The target was a DUF4240 domain-containing protein from Rhodobacterales.

Target sequence: MEPLADDKFWKSIGLIEGTGWSDAKTDLAPLVYFLSKQTDNTIFSFEEALSRKVHALDTRKHYRRMCGFFPGQADTFLYKRLAVVAQGERVFEAILTSPKRYMRWPTDWLEQLLYTAREAYELKHGTEMPFSATVSVESFENESGWRS

Starting minibinder sequence: MKSEEEKDDEEEKERRRKQFLKGLIITVEDLESIGKDAKEIIKFIVSAGKYFLNGQSYGVKEAFLEFLEFIKENKGNLTIEKLVEFLKKMLNR

Structure prediction before any mutation:
């Protein structure tokens, strides 16, 4: 699956109503609704693009910055990577190229972004999304990012 | 015979277990990189266990208990190399 083009992906991310003080479902509703009105191919290509962006942040240097040395942080790392993507292109690119630019903030955790394409597909069709991205979003799976 | 839901739960348990073990190896390696020795690393991980186990999956809890048993059985003779070797063995099991 070809990922959604960056300009369209980041425009979609721009629909997130992120204050960090409302609940995540409310913040993401405009994005979910927007995707539910798109073609299935657009929904799948959004999922692919999101997964590739999240996968790109899955490195030892990003992990050390986001999670430190505390064990049991695999899910925390995933949700923090999603929150970085939700901050938009400028923040994502800055942190991707320089992990030390990551700064913690009270709402630096956005698990629900992970499910937006799936929720949009279900809203549109009433059935589970029959698509999986070509890369894993799971922590520690980006092999080149963990080589020492 | 197990239902589809029970099979999915067992797969999720194994996924969580492997993810946790990968994370432990990373913690050991990163603490070593800043000069911690095996005793310091073990003390840190064991002490941290009381803070991360609540809310963790049963696969993670089982893996951590197995790790603690290994520590107890090898009291006084652990190197970082043996620690990583054991964790990798658990991971590939």

All structures and outcomes here were computed, and no affinity was measured.

Lys2His + Ile26Val was predicted to leave binding about the same, and the starting design was kept. Binder position 2, in the N-terminal loop, made no steady contact with either side chain. On helix 1, valine reached the same aromatic patch as the larger isoleucine: the target's Tyr63, Phe140 and Trp146.

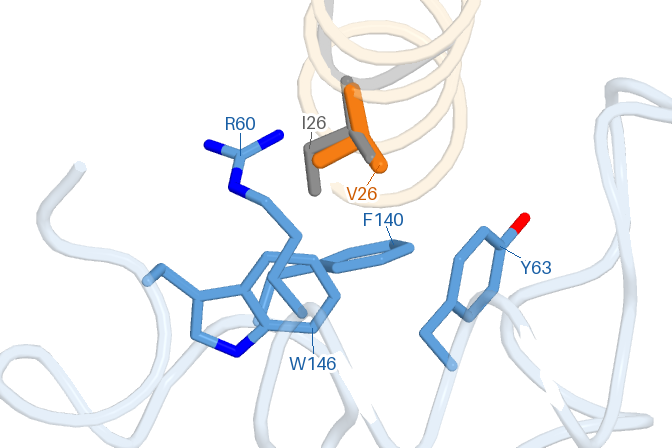
Ile26Val beside target Tyr63, Phe140 and Trp146, with the old side chain gray, the new one orange and the target's residues blue. Only one of the repeated predictions is pictured each time, with dashes for its possible hydrogen bonds; the description keeps to bonds found in a majority of the models.

Ser3Thr + Glu4Pro + Ile26Val was predicted to be tolerated, without displacing the starting design. Neither loop position engaged the target before or after, and Val26 again preserved the aromatic contacts. Elsewhere, binder Arg15 gained a salt bridge to target Asp75, while binder Gln19 left target Phe140.

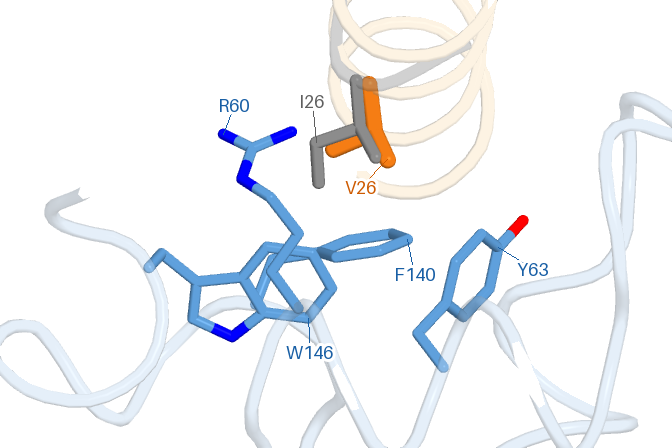
Ile26Val with target Arg60, Tyr63, Phe140 and Trp146.

Glu29Lys + Ala48Asp + Gly59Ala was predicted to impair binding severely, and the complex could not be modelled reliably. Binder Glu29, on helix 1, had paired with target Arg60, which a lysine could repel. Ala48, on helix 2, had rested against target Pro71, a nonpolar setting ill suited to aspartate. Gly59, on helix 3, had made no lasting contact. Any of the edits may have contributed.

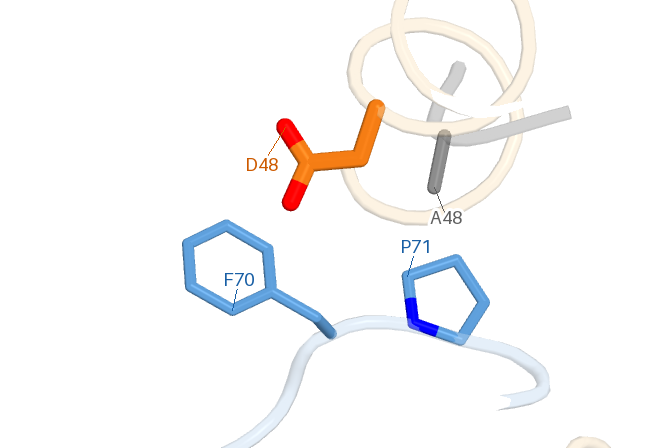
Ala48Asp beside target Phe70 and Pro71.

Lys2His + Glu4Pro + Lys13Glu outperformed the starting design in silico and became the best design so far. None of these loop and helix 1 positions touched the target steadily, so direct contacts did not explain the gain. Binder Arg15 replaced Arg16 as the partner of target Asp75, and binder Gln19 traded its contacts with target Glu138 and Phe140 for a hydrogen bond to the Ser139 backbone.

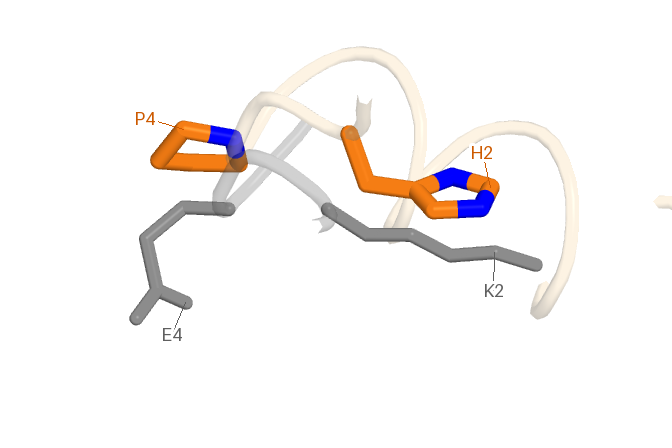
Lys2His + Glu4Pro, with no target residue near enough to draw.

Ile26Val + Phe52Val made little difference in silico and was not carried forward. Val26 held the aromatic patch as before. On helix 2, Phe52 had lain against target Phe70 and Pro71, whereas valine only grazed Pro71. The large ring therefore seemed dispensable in this setting.

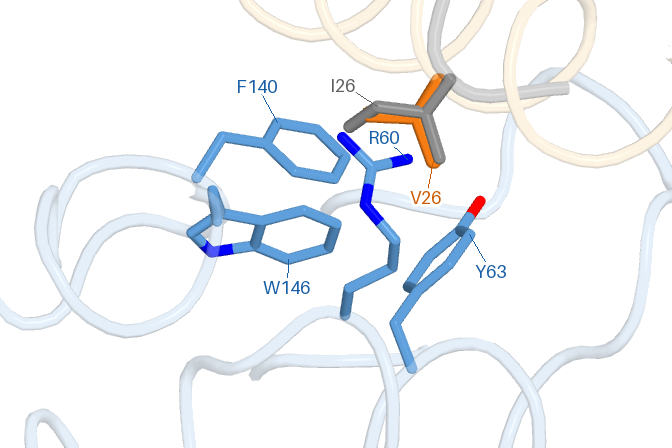
Ile26Val among target Arg60, Tyr63, Phe140 and Trp146.

Phe20Leu + Ala48Gly was expected to hurt greatly, leaving no trustworthy binding arrangement. Phe20, on helix 1, had covered target Gly72, and Ala48 had fitted against target Phe70 and Pro71. Leucine lacks a flat ring to lay over a backbone, while glycine removes a methyl group and tends to destabilize helices. Either edit could have loosened the grip on this target loop.

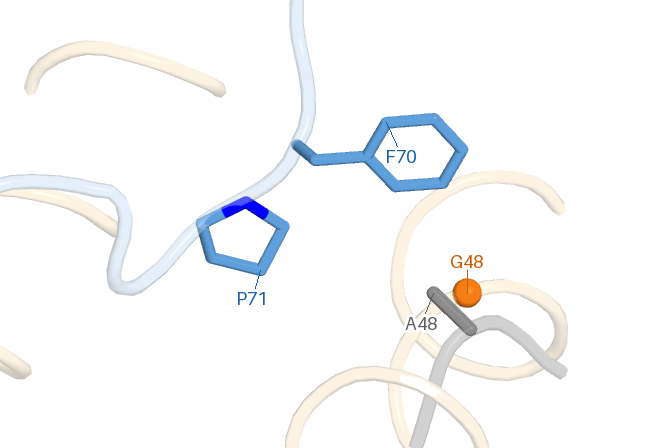
Ala48Gly next to target Phe70 and Pro71.

With Phe20Tyr + Glu29Arg, affinity was expected to fall sharply, and the binder's placement became uncertain. Tyrosine added a hydroxyl to the ring that had covered target Gly72, possibly where there was no room or polar partner for it. Arginine put a positive charge in place of the glutamate paired with target Arg60. Their effects could not be separated.

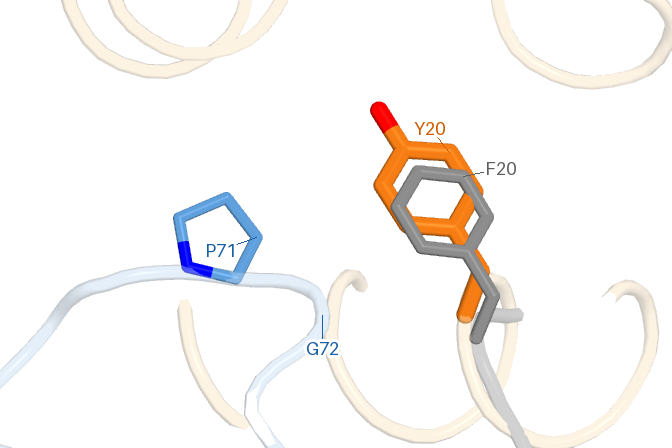
Phe20Tyr near target Pro71 and Gly72.

Ile26Val + Lys43Glu was predicted to improve binding, and both edits entered the best design so far. Val26 kept the same aromatic partners, and position 43 on helix 2 had no steady target contact either way. Since valine had appeared neutral in earlier combinations, Glu43 may have helped indirectly. Binder His2 also gained a hydrogen bond to target Tyr115, showing that the N-terminal loop could reach the target.

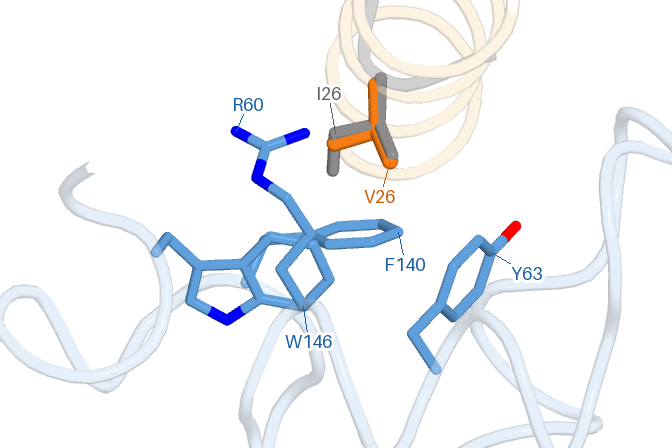
Ile26Val alongside target Arg60, Tyr63, Phe140 and Trp146.

Val26Ile + Ile34Leu + Phe52Leu underperformed the best design so far by a wide margin in silico. Ile26 retained the aromatic patch, and Leu34 on helix 1 still met target Phe69. Leu52 kept target Pro71 but lost Phe70, although valine there had lost more and been tolerated. The contacts explained little; the altered branching at position 34 was one possible cause.

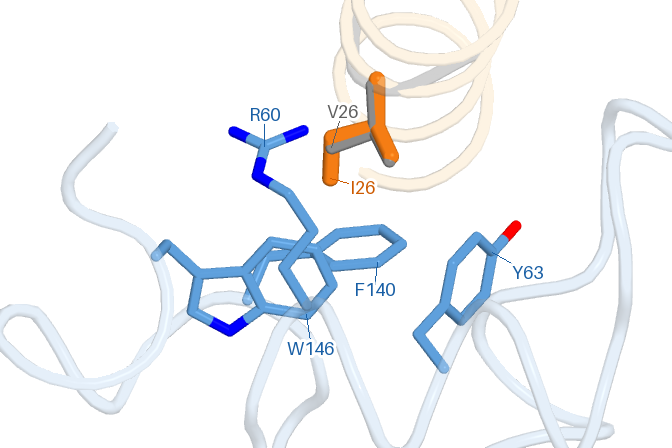
Val26Ile with target Arg60, Tyr63, Phe140 and Trp146.

Thr27Ile + Phe44Tyr was predicted to be highly damaging. Thr27, on helix 1, had hydrogen-bonded to the backbone of target Phe69, and isoleucine offered only nonpolar contact with Phe69 and Pro71. On helix 2, Tyr44 formed its own hydrogen bond to that backbone and stayed against Phe69, but gave up the contact Phe44 had made with target Phe70. The new bond apparently did not make up for the losses.

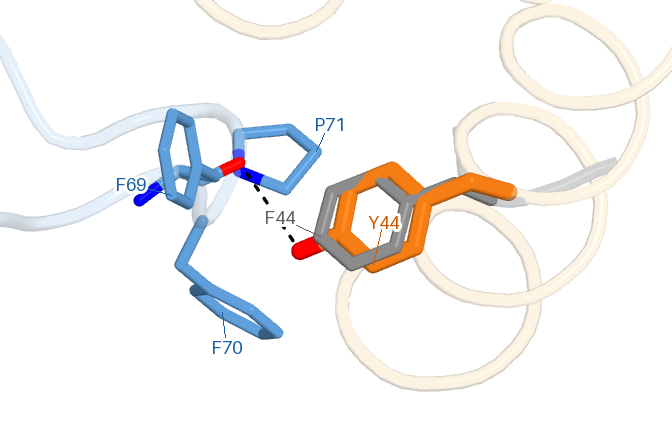
Phe44Tyr beside target Phe69, Phe70 and Pro71.

His2Lys + Glu13Lys + Val26Ile was expected to reduce affinity greatly. In the best design so far, His2 had nestled among target Leu78, Tyr79, Leu114 and Tyr115, hydrogen-bonding to the tyrosines and, through its backbone, to Glu138. Lys2 held none of these, and binder Pro4 also left target Tyr115. A compact ring able to form hydrogen bonds probably suited this partly nonpolar site better than a flexible, charged chain. Position 13 remained out of contact, and Ile26 kept its aromatic partners.

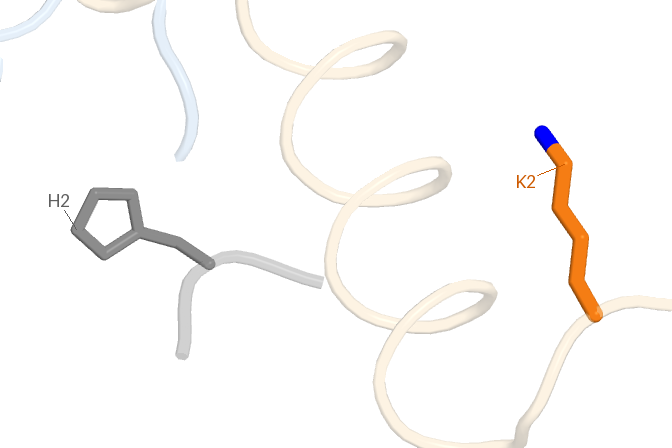
His2Lys, with the old binder laid onto the new pose and no target residue close enough to draw.

His2Lys + Val26Ile was predicted to impair binding. Again the histidine's contacts disappeared while those at position 26 survived, making histidine the likelier source of the loss. The decline was smaller than in the preceding variant, which differed only by also carrying Glu13Lys. This suggested that Glu13 helped without touching the target, perhaps through overall charge or helix stability.

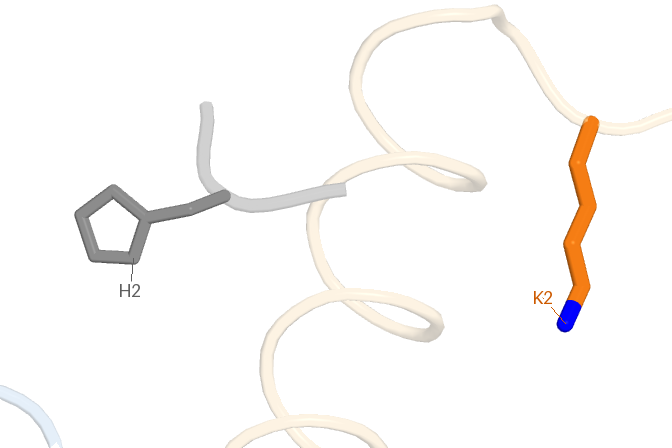
His2Lys, shown by laying the old binder onto the new pose, with no target residue within drawing range.

Glu29Met + Asp30Ser underperformed heavily in silico and yielded no dependable model of the complex. On helix 1, Glu29 had formed a salt bridge with target Arg60, while Asp30 had paired with Arg60 and Arg64 and leaned on Phe69. Both replacements were neutral, so simply removing the acids that faced these arginines, without adding repulsion, seemed enough to undermine the interface.

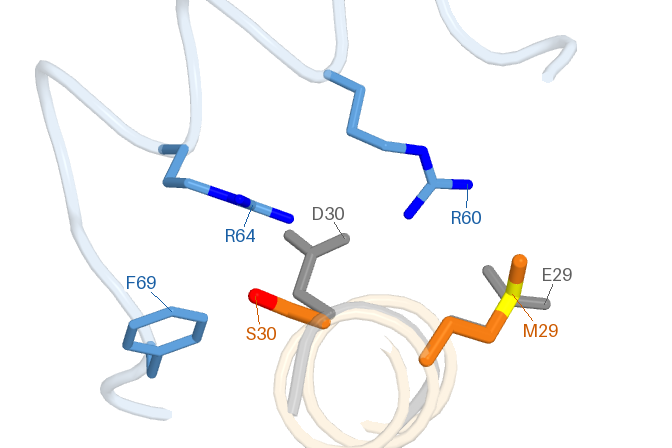
Glu29Met + Asp30Ser near target Arg60, Arg64 and Phe69, with the variant laid onto the earlier design's pose.

Val26Ala + Gln56His was expected to hurt substantially, and the binding geometry could not be established. Gln56, in a binder loop, had only brushed target Gly72. Val26 had been lodged against target Tyr63, Phe140 and Trp146, and alanine was plausibly too small to fill that space, though an effect of His56 could not be excluded.

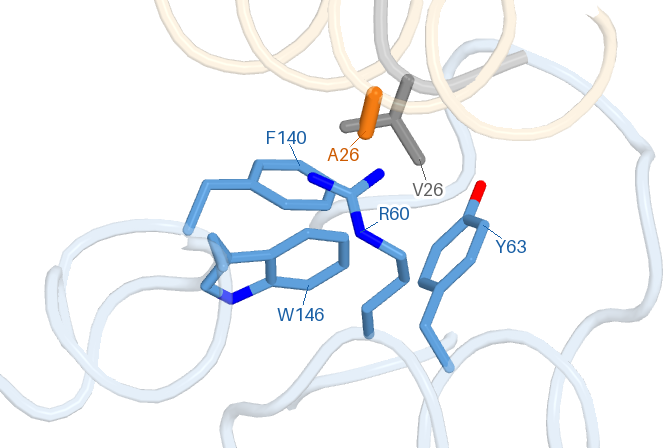
Val26Ala facing target Arg60, Tyr63, Phe140 and Trp146.

Pro4Tyr + Glu12Arg was expected to enhance affinity and became the best design so far. Pro4 had touched target Tyr115, whereas Tyr4 lay against target Arg118, Glu128 and Met129 and hydrogen-bonded to Glu122. Tyrosine suits such a mixed surface, with a ring for the long side chains and a hydroxyl for the carboxylate. The backbones of binder Met1 and His2 gained hydrogen bonds to target Arg118, while His2 left Tyr115 and bonded to Glu138 through its side chain instead of its backbone. Arg12, on helix 1, made no steady contact, like the glutamate before it, so Tyr4 was the more likely contributor.

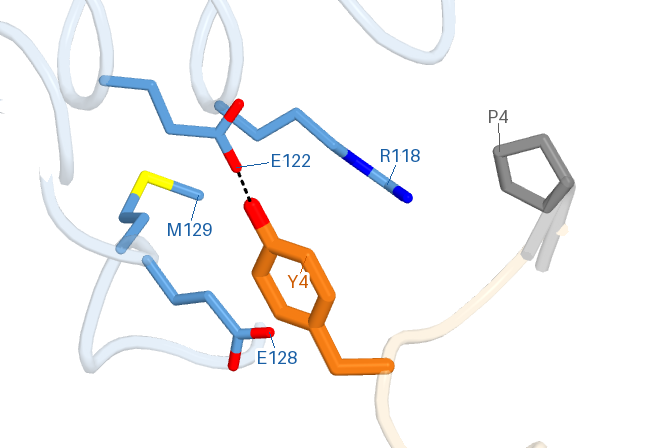
Pro4Tyr with target Arg118, Glu122, Glu128 and Met129, the old binder laid onto the new pose.

His2Gln + Tyr4Phe was predicted to be very damaging. His2 had contacted target Leu78, Tyr79, Leu114, Arg118 and Glu138, and Tyr4 had occupied the patch around target Glu122. Neither replacement held on, and binder Met1 lost its bond to target Arg118. Glutamine kept polarity without a ring and phenylalanine kept a ring without a hydroxyl, suggesting that the loop relied on both shape and hydrogen bonding.

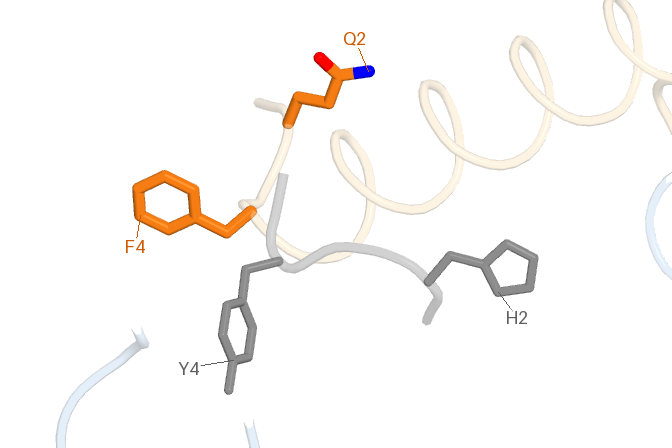
His2Gln + Tyr4Phe, with the old binder laid onto the new pose and no target residue near enough to show.

Leu24Ile + Val26Phe + Asp30Trp was predicted to impair binding drastically, with no credible placement of the binder. Leu24, on helix 1, had scarcely reached target Pro71. Phenylalanine may have overfilled the aromatic site that accepted valine and isoleucine, while tryptophan added bulk near target Phe69 and removed the charge that had paired with target Arg60.

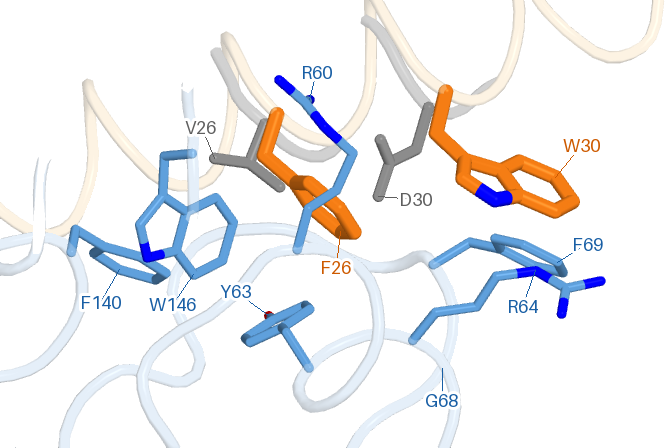
Val26Phe + Asp30Trp amid target Arg60, Tyr63, Arg64, Phe69, Phe140 and Trp146.

Tyr4Gln + Ile34Phe fell far behind the best design so far in silico. Gln4 retained none of the tyrosine's contacts, binder Met1 lost target Arg118, and binder His2 lost target Tyr79. Phe34 kept target Phe69 and additionally reached Arg64. The weakened hold of the N-terminal loop was a plausible cause, although the larger residue at position 34 may also have fitted poorly.

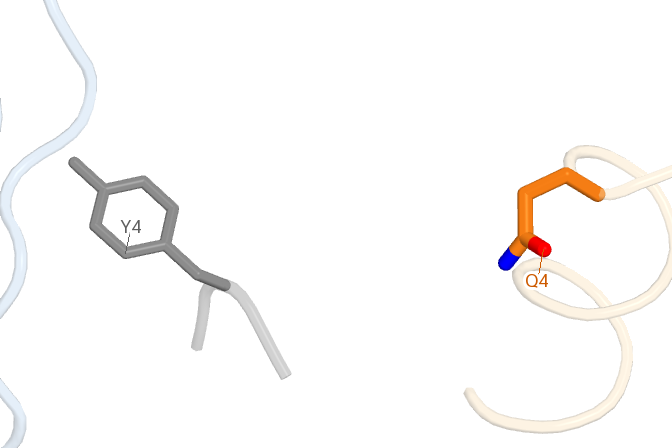
Tyr4Gln, with the old binder laid onto the new pose and no target residue close enough to show.

The best design overall carried Lys2His + Glu4Tyr + Glu12Arg + Lys13Glu + Ile26Val + Lys43Glu. It far outperformed the starting design in silico, and its interface was modelled with confidence.

Final sequence: MHSYEEKDDEEREERRRKQFLKGLIVTVEDLESIGKDAKEIIEFIVSAGKYFLNGQSYGVKEAFLEFLEFIKENKGNLTIEKLVEFLKKMLNR

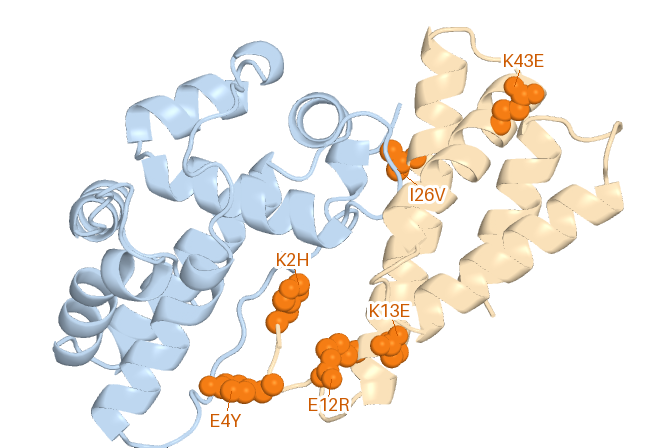
The whole final complex, with the target pale blue, the binder pale orange and the side chains that differ from the start as orange spheres.

The predictions favored a binder that held the target's Phe69 to Gly72 loop with closely fitted nonpolar side chains: Phe20, Leu31, Ile34, Phe44 and Ala48. Thr27 supplied a hydrogen bond to that loop's backbone, while position 52 was less clearly constrained. Against target Tyr63, Phe140 and Trp146, they favored a medium-sized branched residue at binder position 26, either valine or isoleucine. Acids at positions 29 and 30 complemented target Arg60. Binder Arg15, Gln19 and Lys22, never edited, met target Asp75, Glu138 and Glu141.

The predictions also favored rings capable of hydrogen bonding in the N-terminal loop, with His2 near target Tyr79 and Glu138 and Tyr4 near target Arg118 and Glu122. Glutamates at positions 13 and 43 accompanied gains without direct contact. The changes to avoid, judged mostly from combined edits, were removing or reversing the charges facing Arg60, making position 26 much smaller or larger, disturbing the close fit around the Phe69 loop, and replacing His2 or Tyr4.